User: The target is a bacterial 1,4-alpha-glucan branching enzyme.

Target sequence: MAEGKTTVDHDAIRKWVESRGGSPSRVKGTGGKSDAGLLRVDFGPAEEGLEKISWTEFFETFERNKLAFLYQDEDDSRFNKLIRRDGK

Starting antibody Fv, numbered sequentially along each chain: VH: QVQLQQSGPRLVRPSQTLSLTCAISGDSVSNGQYFWSWIRQSPSRGLEWLGRTLVGSSTRNDYAVSVKSRITVNPDTSRNQFTLQLNSVTPEDTALYYCARSPAVNGSVGFAYWGQGTLVTVSS VL: QSALTQPASVSGSPGQSITISCTGTSSEMGGDSAVSWYQQHPDKAPKVLLYDVVKRASGVSSRFSGSKSGNTASLTISGLQAEDQADYHCSSDLDDFAIVFGGGTKLTVL

Advisor: All structures and outcomes here come from comparing computed models of the complex, not from measurements.

User: The first step is light-chain Asp52Thr, in CDR-L2. Which binds more strongly, the variant or the start?

Advisor: The start has no reliably modelled binding position, so Asp52's contacts are unknown. The start is predicted to bind more strongly and remains the parent sequence. The variant cannot be placed reliably either, so no contacts explain the drop.

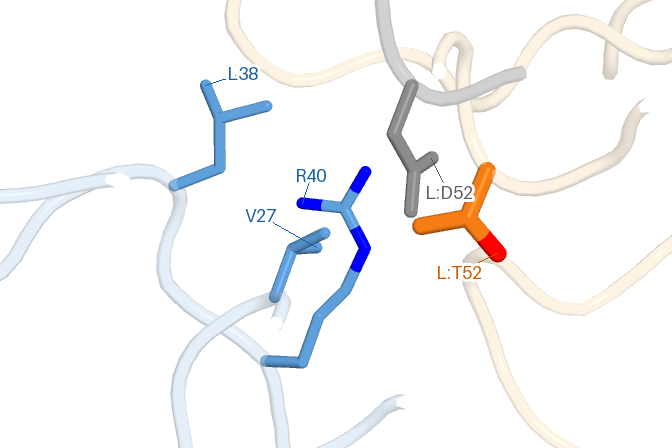
Light-chain Asp52Thr, with the old side chain in gray, the new one in orange, and target Val27, Leu38 and Arg40 in blue. Only one of the repeated predictions is pictured each time, with dashes for its possible hydrogen bonds; the text follows the consensus of the predictions, so the two can differ.

User: What is the effect of light-chain Phe97Leu, in CDR-L3?

Advisor: Phe97's contacts are likewise unknown. The predicted effect is positive, and this becomes the parent sequence. The complex now has a credible arrangement, with Leu97 against target Leu70, Phe79 and Lys81. A smaller hydrophobic side chain may fit this largely nonpolar patch better than a rigid ring.

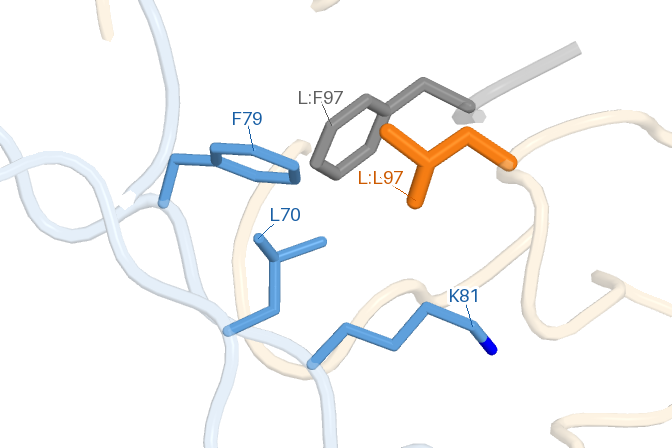
Light-chain Phe97Leu with target Leu70, Phe79 and Lys81.

User: After heavy-chain Ser58Gly, in CDR-H2, how does the binder compare?

Advisor: Ser58 hydrogen-bonds to target Glu74. The variant is predicted to bind worse, so serine stays. Glycine only grazes Glu74, and the missing hydroxyl is a likely cause. Elsewhere, heavy-chain Val105 loses its contact with target Arg78, and heavy-chain Asn106 its hydrogen bond to the target Val41 backbone.

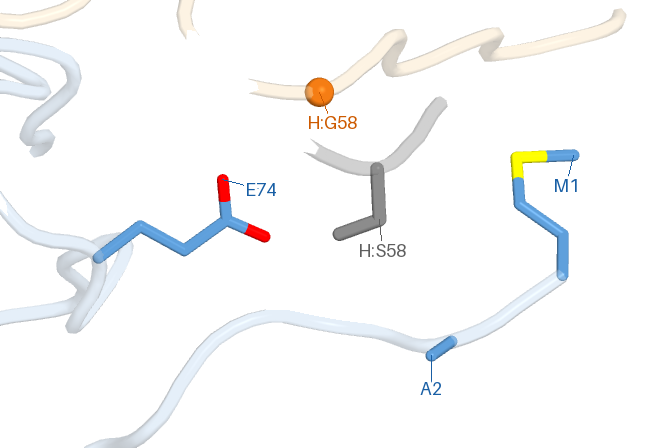
Heavy-chain Ser58Gly with target Met1, Ala2 and Glu74.

User: How does light-chain Leu94Thr, in CDR-L3, rank against the parent sequence?

Advisor: Leu94 just brushes target Lys81. The variant is predicted to bind far more strongly and is carried forward. Threonine makes equally little contact, and light-chain Asp32 loses a salt bridge to target Arg40, so the contacts do not explain the gain. A smaller, polar, beta-branched residue might favor a useful loop shape.

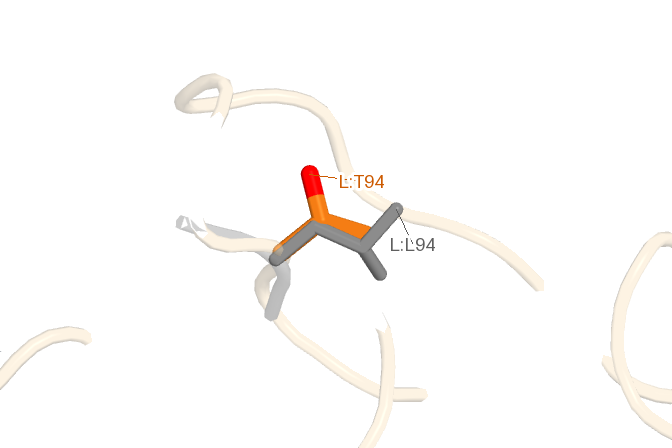
Light-chain Leu94Thr, with no target residue near enough to draw.

User: What does heavy-chain Ser58Asn do to binding?

Advisor: Ser58 now rests against target Ala2 and hydrogen-bonds to Glu74 through both side chain and backbone. The predicted effect is neutral, and serine is retained. Asparagine keeps the Ala2 contact and a side-chain bond to Glu74. Alongside the glycine result, this suggests that donating a hydrogen bond matters more here than exact size.

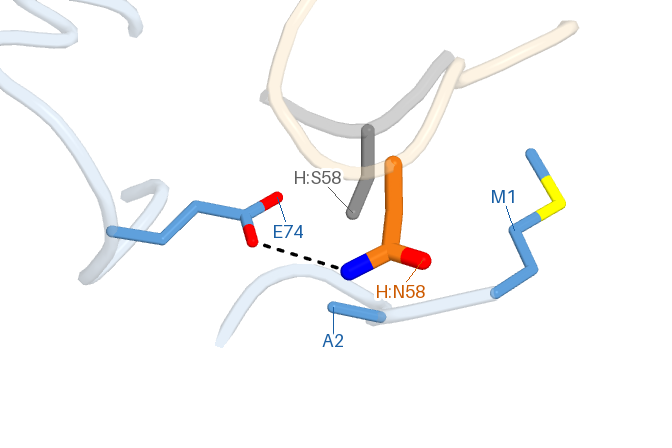
Heavy-chain Ser58Asn beside target Met1, Ala2 and Glu74.

User: How does the binder fare with light-chain Asp32Leu, in CDR-L1?

Advisor: Asp32 lies against target Leu38, Leu39 and Leu82, hydrogen-bonding to the Leu39 backbone and, through its own backbone, to Arg40. Predicted binding is worse, so aspartate stays. Leucine contacts target Leu38, Leu39 and Leu67 but makes neither bond. Some contacts form elsewhere, while light-chain Ser26 and Asp95 lose hydrogen bonds to target Arg84. Even among leucines, polar anchoring seems more valuable than extra hydrophobic surface.

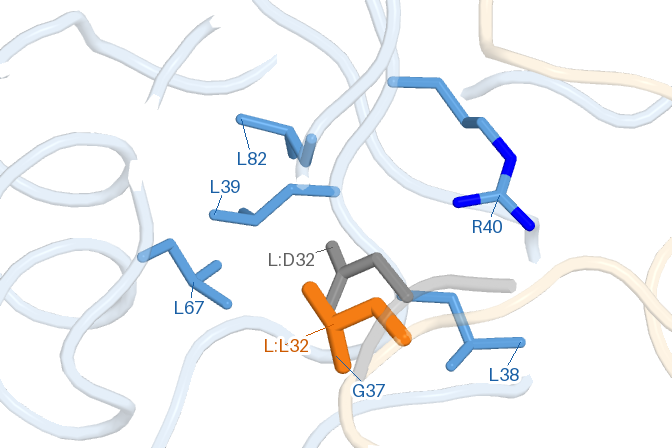
Light-chain Asp32Leu among target Leu38, Leu39, Arg40, Leu67 and Leu82.

User: Which is stronger, light-chain Lys55Arg, in CDR-L2, or the parent sequence?

Advisor: Lys55 forms a salt bridge with target Glu47 and touches Glu48. The variant is predicted to be stronger and becomes the parent sequence. Arginine keeps the bridge and lies against target Val27, Gly49 and Leu50, probably helped by its broad, flat guanidinium group. Light-chain Asp32 also regains its bridge to target Arg40 and reaches Leu67, while light-chain Asp52 replaces Val54 against target Val27.

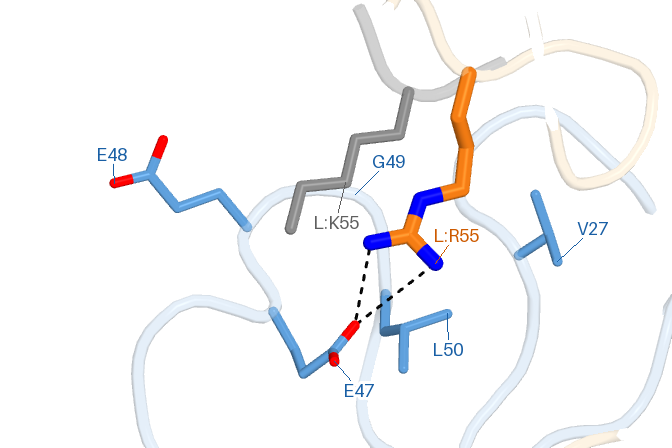
Light-chain Lys55Arg with target Val27, Glu47, Glu48, Gly49 and Leu50.

User: What is the effect of light-chain Ala34Trp, in CDR-L1?

Advisor: Ala34 scarcely reaches target Arg40. The predicted effect is strongly negative, and the substitution is dropped. Tryptophan presses against target Lys81, while heavy-chain Asn106 loses its contact with target Val41 and its hydrogen bonds to Asn80. The bulky ring probably crowds CDR-H3 out of position.

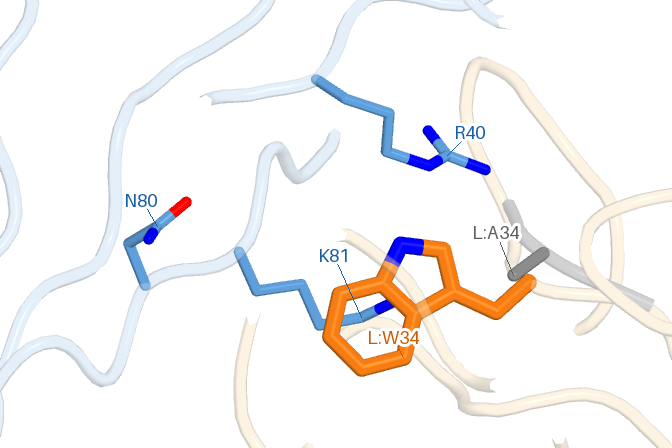
Light-chain Ala34Trp with target Arg40, Asn80 and Lys81.

User: Following light-chain Ser27Asp, in the same loop, how does binding compare?

Advisor: Ser27 has only marginal contact with target Arg84. Predicted binding is comparable, so the parent sequence stands. Aspartate forms a salt bridge with Arg84, and light-chain Asp96 gains one with target Lys88. These pairs may only just repay the cost of stripping water from their charges.

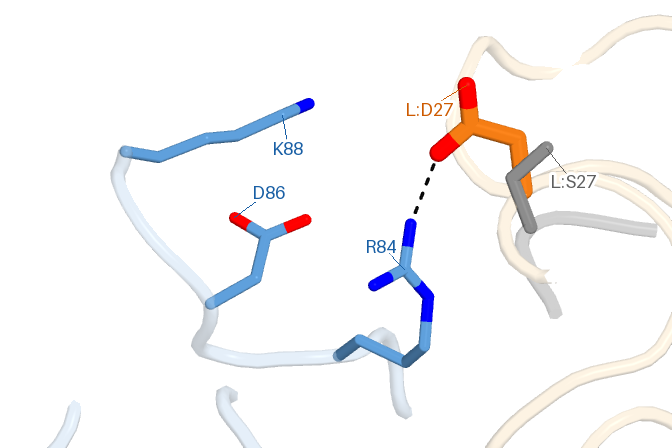
Light-chain Ser27Asp near target Arg84, Asp86 and Lys88.

User: Where does the neighboring light-chain Ser26Asp rank?

Advisor: Ser26 leans on target Arg84 and hydrogen-bonds to it using the binder's backbone. The two designs look equivalent in the predictions, and serine stays. Aspartate keeps both contacts without adding a salt bridge, which fits an interaction that depends little on the side chain.

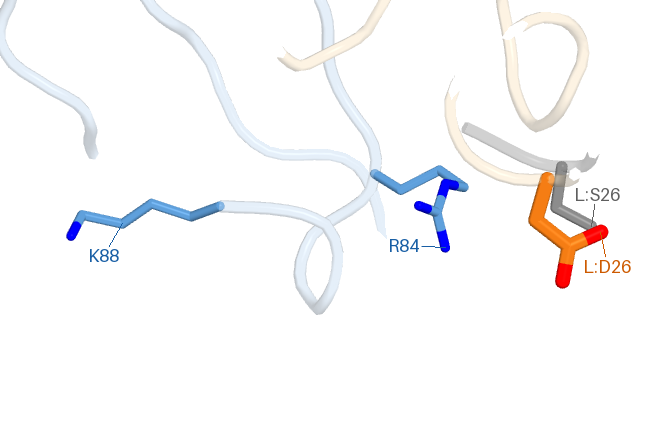
Light-chain Ser26Asp with target Arg84 and Lys88.

User: What effect does heavy-chain Arg60Asn, in CDR-H2, have?

Advisor: Arg60 hydrogen-bonds to the backbone of target Ala2 and lies against Phe79. The predicted effect is negative, so arginine is kept. Asparagine bonds to the target Glu3 backbone instead and loses Phe79. It is probably too short to provide both a hydrogen bond and contact with the ring.

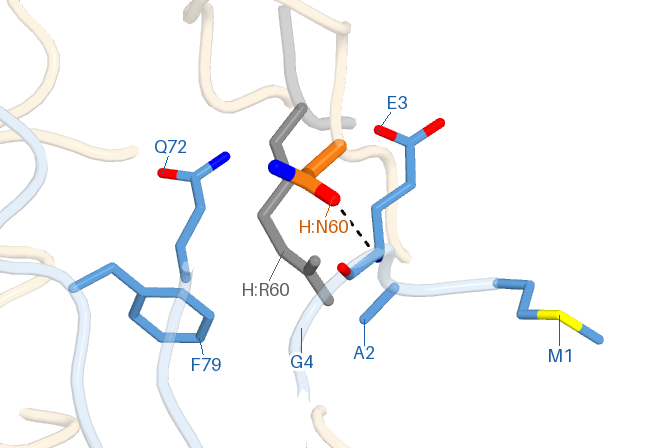
Heavy-chain Arg60Asn with target Ala2, Glu3 and Phe79.

User: How does the binder compare after light-chain Ser26Thr?

Advisor: Ser26 still has its packing and backbone hydrogen bond with target Arg84. The variant is expected to bind comparably and is not adopted. Threonine preserves both, and heavy-chain Ser57 gains a backbone bond to target Asp76 without evident benefit. Again, the backbone seems to do the work at position 26.

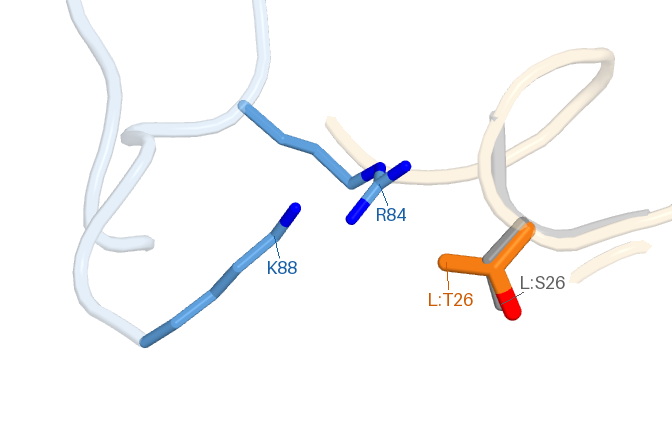
Light-chain Ser26Thr beside target Arg84 and Lys88.

User: Rank heavy-chain Ser57Lys, in CDR-H2, against the parent sequence: which is stronger?

Advisor: Ser57 skims target Glu74 and Asp75. Neither design is predicted to be stronger, so serine remains. Despite its complementary charge, lysine engages those acids no more closely, perhaps because its flexible side chain stays in solvent.

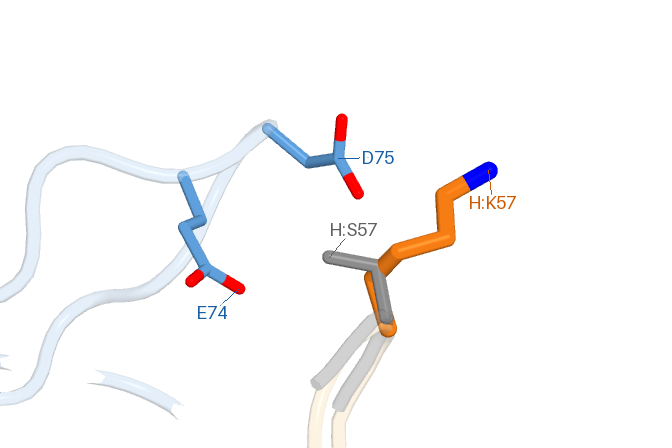
Heavy-chain Ser57Lys with target Glu74 and Asp75.

User: What does heavy-chain Gly107Tyr, in CDR-H3, do to binding?

Advisor: Gly107 shares a backbone-to-backbone hydrogen bond with target Asn80. The predicted effect of this step is negative, and glycine stays. Tyrosine contacts target Arg40 and Lys81 but loses that bond. Heavy-chain Val105 also leaves target Phe43, and heavy-chain Asn106 loses its contact with target Arg40 and its bond to Val41. Glycine probably lets the loop sit close to the target's strands.

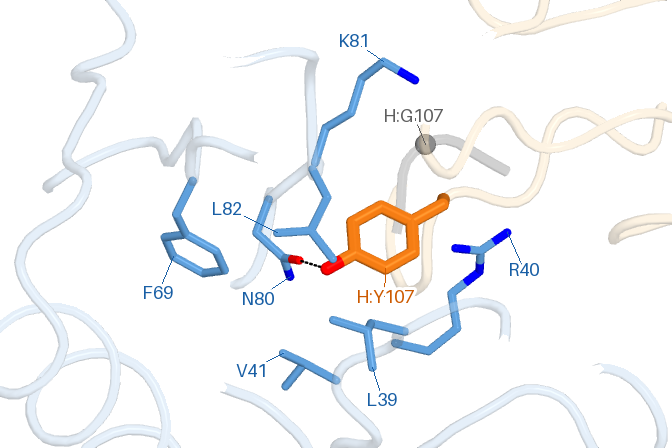
Heavy-chain Gly107Tyr with target Arg40, Val41, Asn80 and Lys81.

User: With light-chain Asp52Ser, how does the binder compare?

Advisor: Asp52 now touches target Val27 and forms a salt bridge with Arg40. The variant is predicted to bind far worse and is set aside. Serine keeps Val27 but loses the bridge. Backbone bonds from light-chain Asp32 to target Arg40 and heavy-chain Ser58 to target Glu74 also disappear, as does light-chain Arg55's contact with target Leu50. Since threonine is also unfavorable here, the negative charge likely matters.

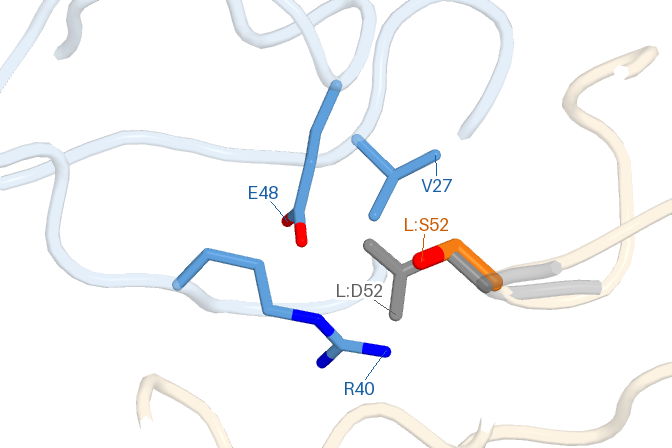
Light-chain Asp52Ser with target Val27, Arg40 and Glu48.

User: Which design is best overall?

Advisor: The one carrying light-chain Lys55Arg + Leu94Thr + Phe97Leu. It has a confidently modelled interface and is predicted to bind far better than the start.

Its sequence: VH: QVQLQQSGPRLVRPSQTLSLTCAISGDSVSNGQYFWSWIRQSPSRGLEWLGRTLVGSSTRNDYAVSVKSRITVNPDTSRNQFTLQLNSVTPEDTALYYCARSPAVNGSVGFAYWGQGTLVTVSS VL: QSALTQPASVSGSPGQSITISCTGTSSEMGGDSAVSWYQQHPDKAPKVLLYDVVRRASGVSSRFSGSKSGNTASLTISGLQAEDQADYHCSSDTDDLAIVFGGGTKLTVL

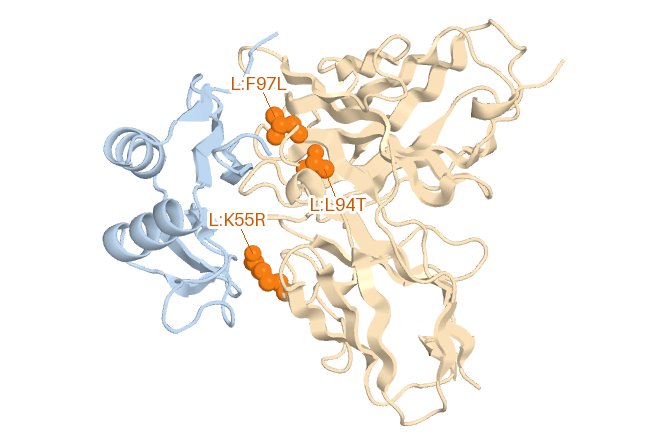
The final complex, with the target in pale blue, the binder in pale orange and side chains differing from the start as orange spheres.

User: What does this target want from a binder?

Advisor: On the light chain, the predictions favor aspartates at 32 and 52 facing target Arg40, arginine at 55 beside target Glu47, and leucine at 97 against target Leu70 and Phe79. Threonine is preferred to leucine at 94, for unclear reasons. Light-chain Asp93 and Asp95 pair with target Lys81 and Arg84, though neither is varied here.

On the heavy chain, they favor a hydrogen-bond donor at 58 for target Glu74, a long arginine at 60 for target Phe79, and Asn106 and Gly107 close against target Asn80.

They disfavor bulky rings at light-chain 34 or heavy-chain 107, and uncharged replacements for the aspartates facing target Arg40. Added charges at light-chain 26 or 27, or heavy-chain 57, bring no predicted gain.